Antibody Fv mutations against a Halobacteriales winged helix-turn-helix protein

The site on this winged helix-turn-helix domain-containing protein from Halobacteriales posed a problem of mixed chemistry. Aromatic and aliphatic side chains lay among acidic and basic ones, so a binder had to cover nonpolar surface while accommodating charges of either sign.

Target sequence: MSERQPAEWMCNLDERIMELLKREGWATARHIERTMRMNASKGRSYERLRMLTYAGLVAPIFEDSTMYELTREGQMYLAGELDAQHQPRPNPQAV

Starting Fv: VH: EVQLVQSGAEVKKPGESLRISCKGSGYVSFRIILTWVRQMPGKGLEWMGRIYLDDSDTNYSPSFQGHVTISADKSISTAYLQWSSLKASDTAMYYCARLVGLPSPIFAYWGQGTLVTVSS VL: DIQMTQSPSSLSASVGDRVTITCRASQSVDEDLNWYQQKPGKAPKLLIYAADDLASGVPSRFSGSGSGTDFTLTISSLQPEDFATYYCQQGDSSYPITFGQGTKVEIK

Here is the predicted structure of the unmutated complex.
Amino acid sequence: MSERQPAEWMCNLDERIMELLKREGWATARHIERTMRMNASKGRSYERLRMLTYAGLVAPIFEDSTMYELTREGQMYLAGELDAQHQPRPNPQAV
Amino acid sequence: EVQLVQSGAEVKKPGESLRISCKGSGYVSFRIILTWVRQMPGKGLEWMGRIYLDDSDTNYSPSFQGHVTISADKSISTAYLQWSSLKASDTAMYYCARLVGLPSPIFAYWGQGTLVTVSS
Amino acid sequence: DIQMTQSPSSLSASVGDRVTITCRASQSVDEDLNWYQQKPGKAPKLLIYAADDLASGVPSRFSGSGSGTDFTLTISSLQPEDFATYYCQQGDSSYPITFGQGTKVEIK
Repeated sequence: MSERQPAEWMCNLDERIMELLKREGWATARHIERTMRMNASKGRSYERLRMLTYAGLVAPIFEDSTMYELTREGQMYLAGELDAQHQPRPNPQAV
Repeated sequence: EVQLVQSGAEVKKPGESLRISCKGSGYVSFRIILTWVRQMPGKGLEWMGRIYLDDSDTNYSPSFQGHVTISADKSISTAYLQWSSLKASDTAMYYCARLVGLPSPIFAYWGQGTLVTVSS
Repeated sequence: DIQMTQSPSSLSASVGDRVTITCRASQSVDEDLNWYQQKPGKAPKLLIYAADDLASGVPSRFSGSGSGTDFTLTISSLQPEDFATYYCQQGDSSYPITFGQGTKVEIK
């Protein structure tokens, strides 16, 4: 597997979320809180899901959905095939 | 937004073949699973099987194994449900849906349905 | 295969009533149970996933509970738009996906 190419705004929780989504197909912030072994409160997980969505690495399953899935770009990132520094930079104020 | 558009209603006679389709659009997911669900008149929902759009990996409900064929053409984002020889008992509404999550799947998006009527 | 048995098969209720629908699995499905609503002439739509989590846009009067083999869908105060048929559904890669037989909720 090629080495992942993270952007400076990304954190370890982002990696675990995308890995979870690839494995399970979908998740919510509540599901992440319930299953992660690291600090992943519902609020923090929702913040990360929003950041990842803005960067195009995850997406809500449908409009206004609390359920998120991994995008093609998210899978490419996990496979080391995408440089996240060149994805849209998340705007924290848009959250 | 994800949309699933199914082919139009069909009126057929026993013994005829049929292929109906479900065309998807608006996907952003890294991998797409489409599924077929039968609903006989006045009856409940029956899962028939599912297919991964990218490699055509297919799984059937035991009740439908050998009775229908599920296939896909990924170049046009389309799944198919096919009978080689229709029976009157195949009269039903057939839904396609987008299936998310395995082993704990949800039917996230549904097509509008295709009514198949098989009568002599 | 895991058989899903819903009860009742139908019920009549008035606007404002509390309605309870049950679903029993023949084997444990842990929390991997979903509920769908289907109105006449329309495709089903997701209401509840993972036993008790509301899908996006679903009114808070809907709730789910249960784990293992026994699950409940509750409508705390029935509204006119809630007259429909409700289905539970389970799926596991080791078993075929199965639905309950459905529960029709009719206006009294």

All structures and binding changes here were computed predictions, not experimental observations. Numbering is sequential along each chain, not by an antibody scheme. Binder residues are marked VH or VL, and unmarked residues are the target's. Each mutant was made from and compared with the best design so far, called the working design.

1. Introducing VH V28T/VL D30G lowered predicted affinity sharply. VH Val28 had rested against Thr71 and made a backbone hydrogen bond with Arg72, while VL Asp30 had no stable contact. The mutant could not be placed reliably on the target, so the loss could not be traced to either mutation. The starting Fv was kept.

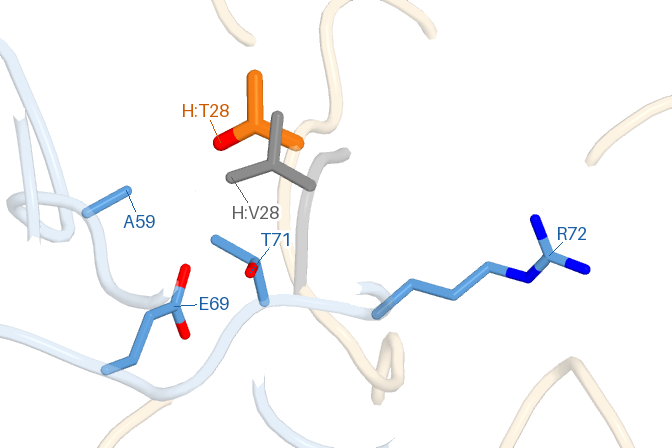
VH V28T near target Thr71 and Arg72, with the old side chain gray, the new one orange and target residues blue. Throughout, dashed lines are the polar contacts of just the one model drawn; some don't hold up in repeat predictions, and the text doesn't count them.

2. VH S104V/A108I: about the same predicted binding. VH Ser104 had only grazed Trp26, and the valine made a backbone hydrogen bond to it. VH Ile108 settled against Ile61, where alanine had brushed Ile61 and Phe62. These closer contacts brought no clear net benefit, and neither mutation was carried forward.

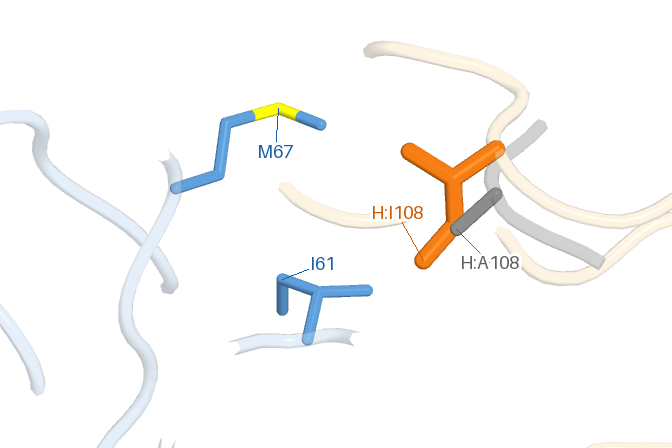
VH A108I beside target Ile61 and Met67.

3. If tested, VL V29I/Y49V was expected to come out ahead of the working design. VL residue 29 had no lasting target contact before or after. In the framework, VL Tyr49 had covered Trp26, Thr28 and Met67, and valine kept the nonpolar partners while giving up Thr28. VH Leu102 also gained a backbone hydrogen bond with Glu24. The smaller side chain may have let CDR-H3 seat better, although neither mutation was tried alone. This became the working design.

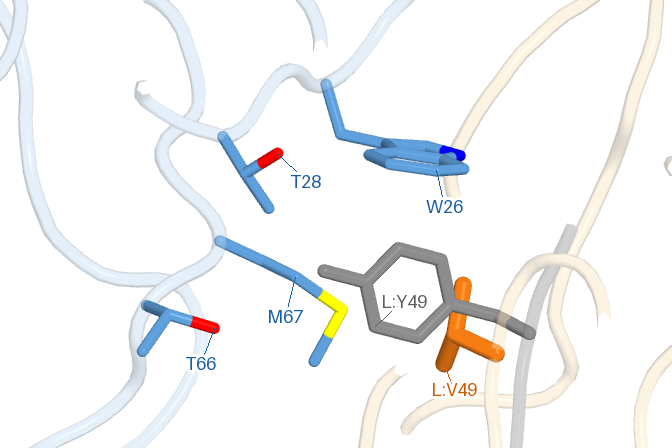
VL Y49V with target Trp26, Thr28 and Met67.

4. Should the binder carry VH G101W/VL V49I, its affinity was predicted to fall steeply. VH Gly101 had skimmed Glu24, Gly25 and Trp26, and VL Val49 had lain against Trp26 and Met67. No dependable complex emerged. Tryptophan may have been too bulky so near the target, but the isoleucine could also have contributed. Both were dropped.

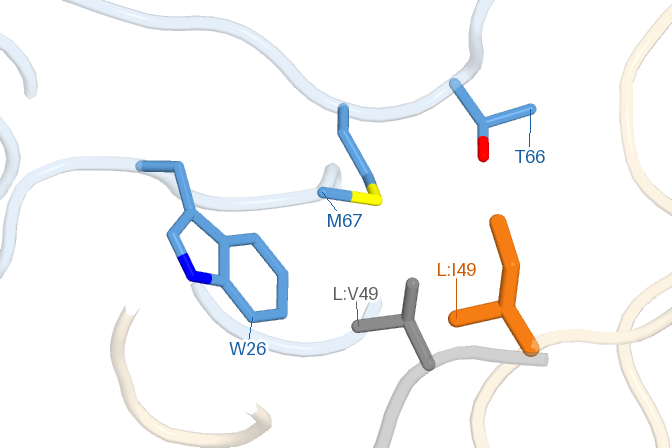
VL V49I with target Trp26, Thr66 and Met67.

5. The predicted outcome for VH P103R/S104F, relative to the working design, was a large gain. In CDR-H3, VH Phe104 lay against Trp26, replacing the serine's backbone hydrogen bond with aromatic contact. VH Pro103 had made no stable contact, and the arginine came close to the like-charged Arg23, which did not explain a gain. Packing was added between VH Ser29 and Glu69, VH Leu102 and Glu24, and VH Ile106 and Trp26, while VH Phe30 left Lys22 and Leu70 and VH Ala108 left Phe62. Better burial of Trp26 was a plausible cause, though the mutations were not separated. Both were carried forward.

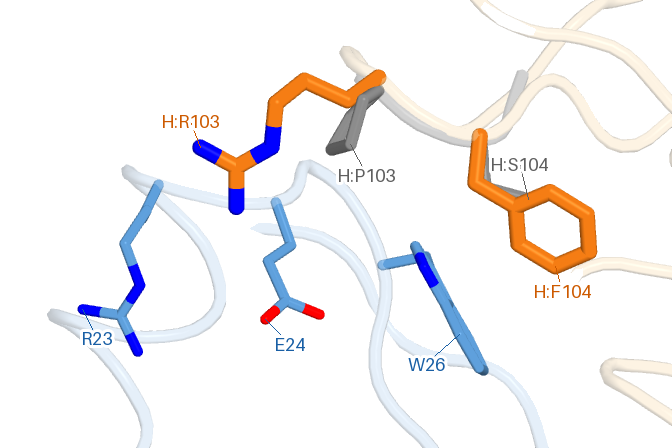
VH P103R/S104F near target Arg23, Glu24 and Trp26.

6. Introducing VL D53H/S56D greatly reduced computed affinity. In CDR-L2, VL Asp53 had hydrogen-bonded to Thr28 and leaned on target Arg30, whereas histidine scarcely reached either. VL Ser56 had contacted Phe62 and hydrogen-bonded to Thr66, but aspartate lay against the similarly acidic Asp64 instead. Among other losses, VL Asp52 gave up its salt bridge with Arg34. The loop's polar fit appeared to have been disrupted, and the working design stood.

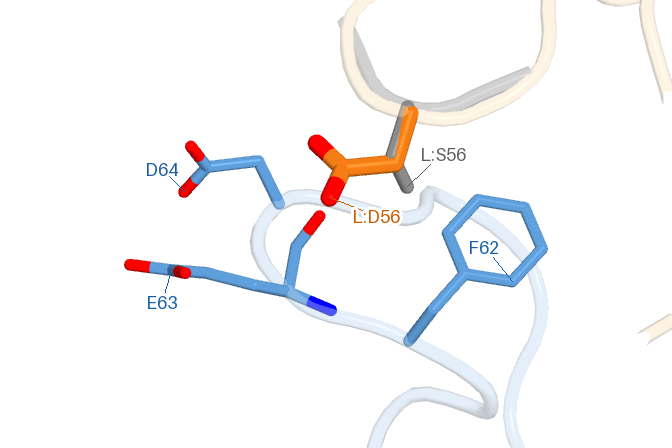
VL S56D near target Phe62, Glu63 and Asp64, with the old binder laid onto the new pose.

7. VH G101M/Y109S: a much worse binder by prediction. Methionine added bulk where VH Gly101 had brushed Glu24, Gly25 and Trp26, and serine removed the VH Tyr109 ring that had met Phe62. Either could have been costly, but the mutant's placement was too uncertain to tell. Neither was kept.

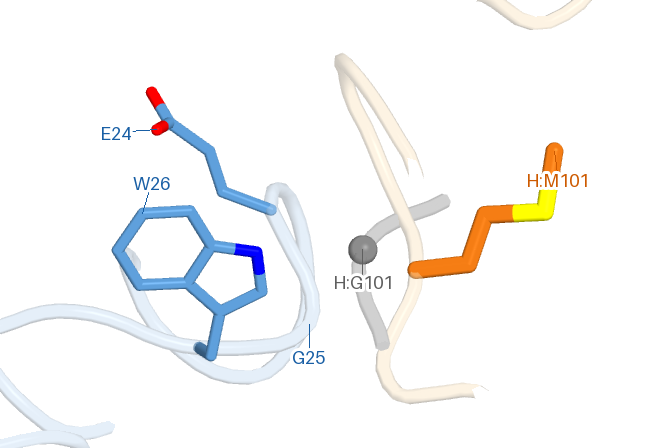
VH G101M beside target Glu24, Gly25 and Trp26.

8. If tested, VH L102I/A108L was expected to finish far behind the working design. VH Ile102 preserved leucine's backbone hydrogen bond and packing with Glu24 but lost Gly25. VH Leu108 pressed against Ile61 and Phe62, where alanine had only grazed Ile61, while VH Ile106 lost Met67. The altered shapes may have shifted CDR-H3, though these modest contact changes hardly accounted for so large a loss. The mutant was set aside.

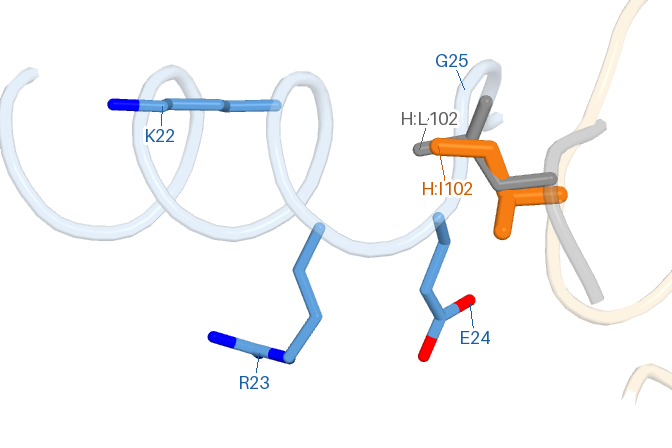
VH L102I with target Arg23, Glu24 and Gly25.

9. With VH R98V/VL V49I in the binder, affinity was predicted to drop heavily. VH Arg98 had formed a salt bridge with Glu69, whereas valine made no lasting contact. VL Ile49 still met Trp26 and Met67. Elsewhere, VH Ser29 lost its packing against Glu69, and VL Ser56 switched its hydrogen bonding from Thr66 to the Asp64 backbone. The missing charge pair seemed the likelier cause, without clearing the isoleucine. The working design was unchanged.

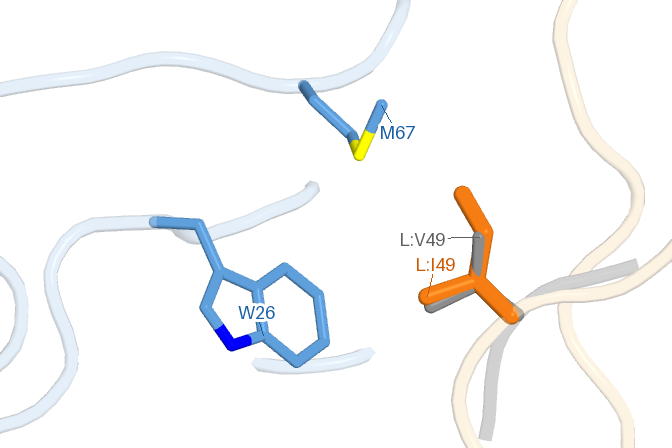
VL V49I against target Trp26 and Met67.

10. The modelled outcome for VH F30L/VL D52E, against the working design, was a large loss. VH Leu30 kept phenylalanine's contact with Arg72 and added Gln75. VL Glu52 retained aspartate's salt bridges with target Arg30 and Arg34 and also lay along the former. Contacts were gained elsewhere, including a salt bridge from VL Asp53 to target Arg30, while VH Ser29 lost packing with Glu69 and VL Ser56 lost a hydrogen bond to Thr66. The contacts did not explain the result. Both mutations were discarded.

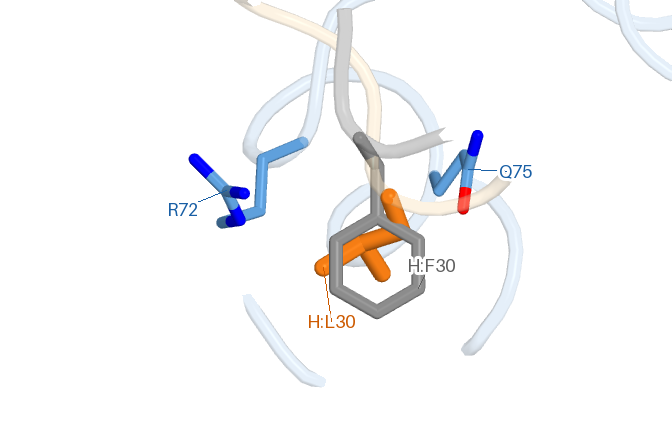
VH F30L beside target Arg72 and Gln75.

11. Introducing VH R103I/F104S lowered predicted affinity. VH Ile103 removed the like charge near Arg23 but only brushed Arg23 and Glu24. Returning VH residue 104 to serine lost the ring's contact with Trp26. VH Ile106 also left Met67, although VL Ala50 reached Trp26 and VH Phe30 reached Leu70. This supported a role for VH Phe104 without isolating it, and the working design was retained.

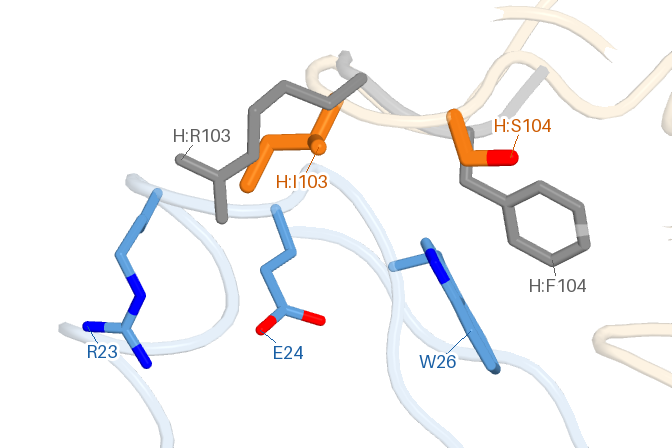
VH R103I/F104S near target Arg23, Glu24 and Trp26.

12. VH S29N/F30R: a better binder, as modelled. These CDR-H1 neighbours effectively traded partners. VH Ser29 had hydrogen-bonded to Glu69, whereas asparagine bonded to Glu73 and, backbone to backbone, to Arg72. VH Phe30 had rested on Arg72, whereas arginine lay along Glu69 and formed a salt bridge with it, joining VH Arg98. VL Ala50 also gained contact with Trp26. Better pairing with the target's acidic groups probably helped, and both mutations entered the working design.

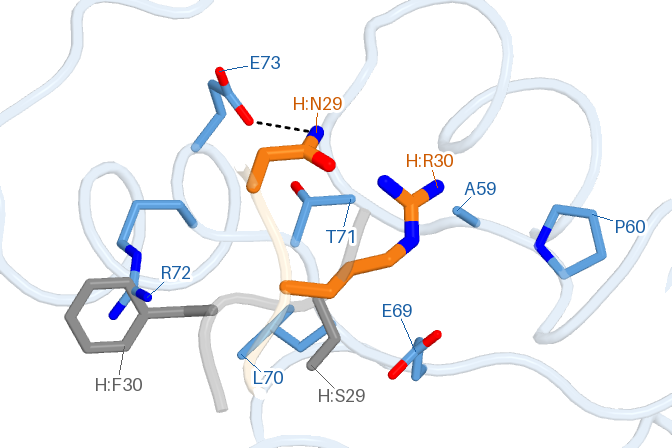
VH S29N/F30R with target Glu69, Arg72 and Glu73.

13. If tested, VH G101Y/F104G was expected to trail the working design by a wide margin. It placed a ring where VH Gly101 had skimmed Glu24, Gly25 and Trp26, and removed the VH Phe104 ring from Trp26. Without a trustworthy bound structure, crowding and lost aromatic contact remained inferences. Neither mutation was adopted.

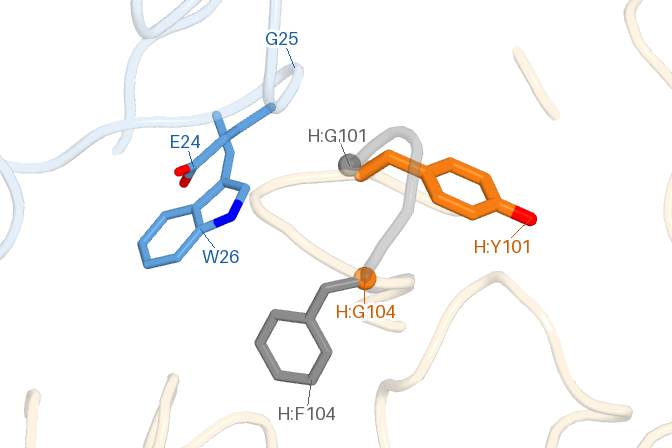
VH G101Y/F104G laid onto the earlier design's pose, near target Glu24, Gly25 and Trp26.

14. Should the binder carry VL D52K/D53Y, its affinity was expected to fall sharply. VL Asp52 had formed salt bridges with target Arg30 and Arg34, and VL Asp53 had hydrogen-bonded to Thr28 while touching target Arg30. The mutant had no reliable placement. Removing acids and adding a positive charge opposite these arginines probably turned attraction into repulsion. The aspartates stayed.

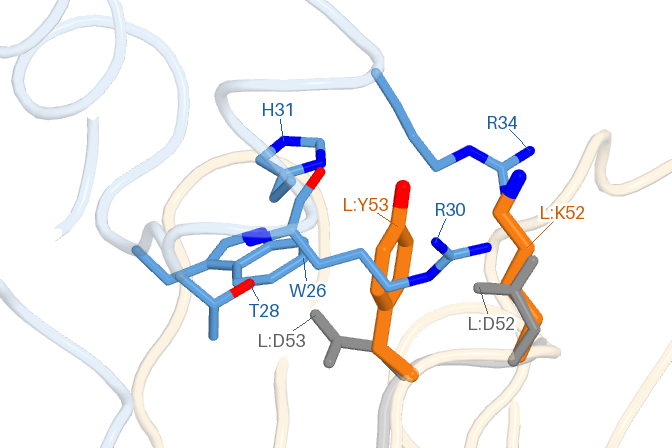
VL D52K/D53Y laid onto the earlier design's pose, near target Thr28, Arg30 and Arg34.

15. The computed outcome for VH R98E/A108E, compared with the working design, was a heavy loss. Glutamate replaced VH Arg98, a salt-bridge partner of Glu69, and also VH Ala108, which had lightly touched Ile61. Charge repulsion and an acid beside nonpolar surface were both plausible penalties, but no credible complex was available to distinguish them. The mutant was rejected.

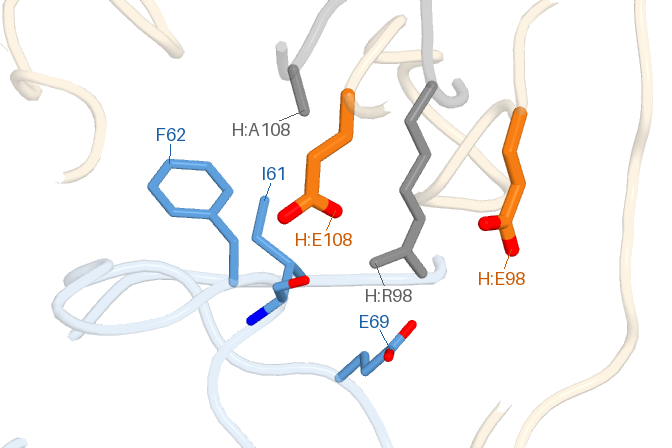
VH R98E/A108E with target Ile61, Phe62 and Glu69.

16. Introducing VH R103K/VL D52T cut predicted affinity severely. VH Lys103 kept the positive charge and settled against Glu24, which arginine had only grazed. VL Thr52 hydrogen-bonded to target Arg30 but lacked aspartate's salt bridges to it and Arg34. New contacts from VH Phe104, VH Ala108 and VH Tyr109 came alongside lost packing at VH Leu102, VL Ala50 and VL Asp53. Losing the acid seemed the likelier cause, though it was not isolated. Neither mutation was kept.

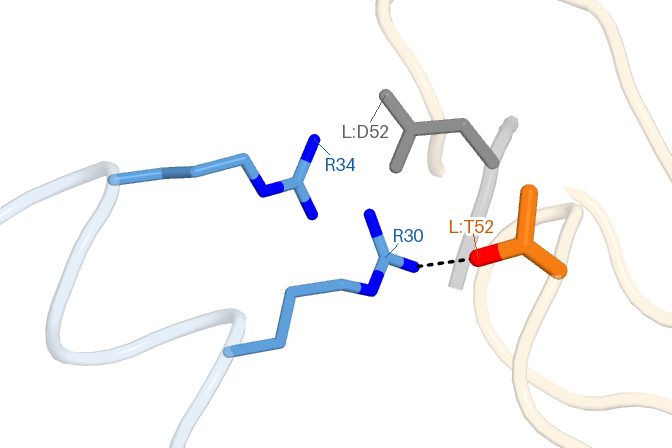
VL D52T facing target Arg30 and Arg34.

The best design overall was mutant 12, which carried VH S29N/F30R/P103R/S104F and VL V29I/Y49V. It was predicted to bind far better than the starting Fv, and its interface was modelled with confidence.

Final Fv: VH: EVQLVQSGAEVKKPGESLRISCKGSGYVNRRIILTWVRQMPGKGLEWMGRIYLDDSDTNYSPSFQGHVTISADKSISTAYLQWSSLKASDTAMYYCARLVGLRFPIFAYWGQGTLVTVSS VL: DIQMTQSPSSLSASVGDRVTITCRASQSIDEDLNWYQQKPGKAPKLLIVAADDLASGVPSRFSGSGSGTDFTLTISSLQPEDFATYYCQQGDSSYPITFGQGTKVEIK

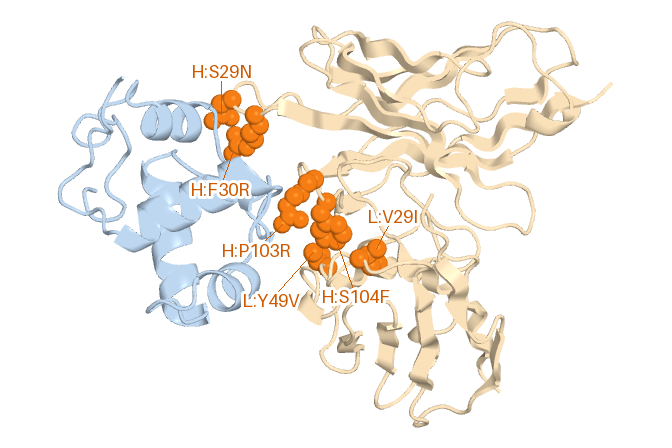
The whole final complex, with the target pale blue, the binder pale orange and side chains that differ from the start as orange spheres.

The predictions favored a nonpolar centre flanked by matched charges, although paired mutations left individual preferences as inferences. Trp26, Ile61, Phe62 and Met67 were best covered by aromatic VH Phe104 and VH Tyr109, aliphatic VH Val100 and VH Ile106, and compact VL Val49 and VL Ala50, with VH Leu102 holding the Glu24 backbone. The acidic flank suited arginines at VH 30 and VH 98 opposite Glu69, and a hydrogen-bonding VH Asn29 opposite Glu73. The basic flank, target Arg30 and Arg34, suited aspartates at VL 52 and VL 53, while small, neutral VL Ser56 served Thr66. The predictions disfavored mutants that enlarged VH Gly101, removed the VH Phe104 ring, put isoleucine at VL 49, or neutralized or reversed the charges at VH 98, VL 52 and VL 53. Even mutants with conservative changes such as VL D52E or VH L102I fared poorly, so similar chemistry or added contacts did not guarantee stronger predicted binding.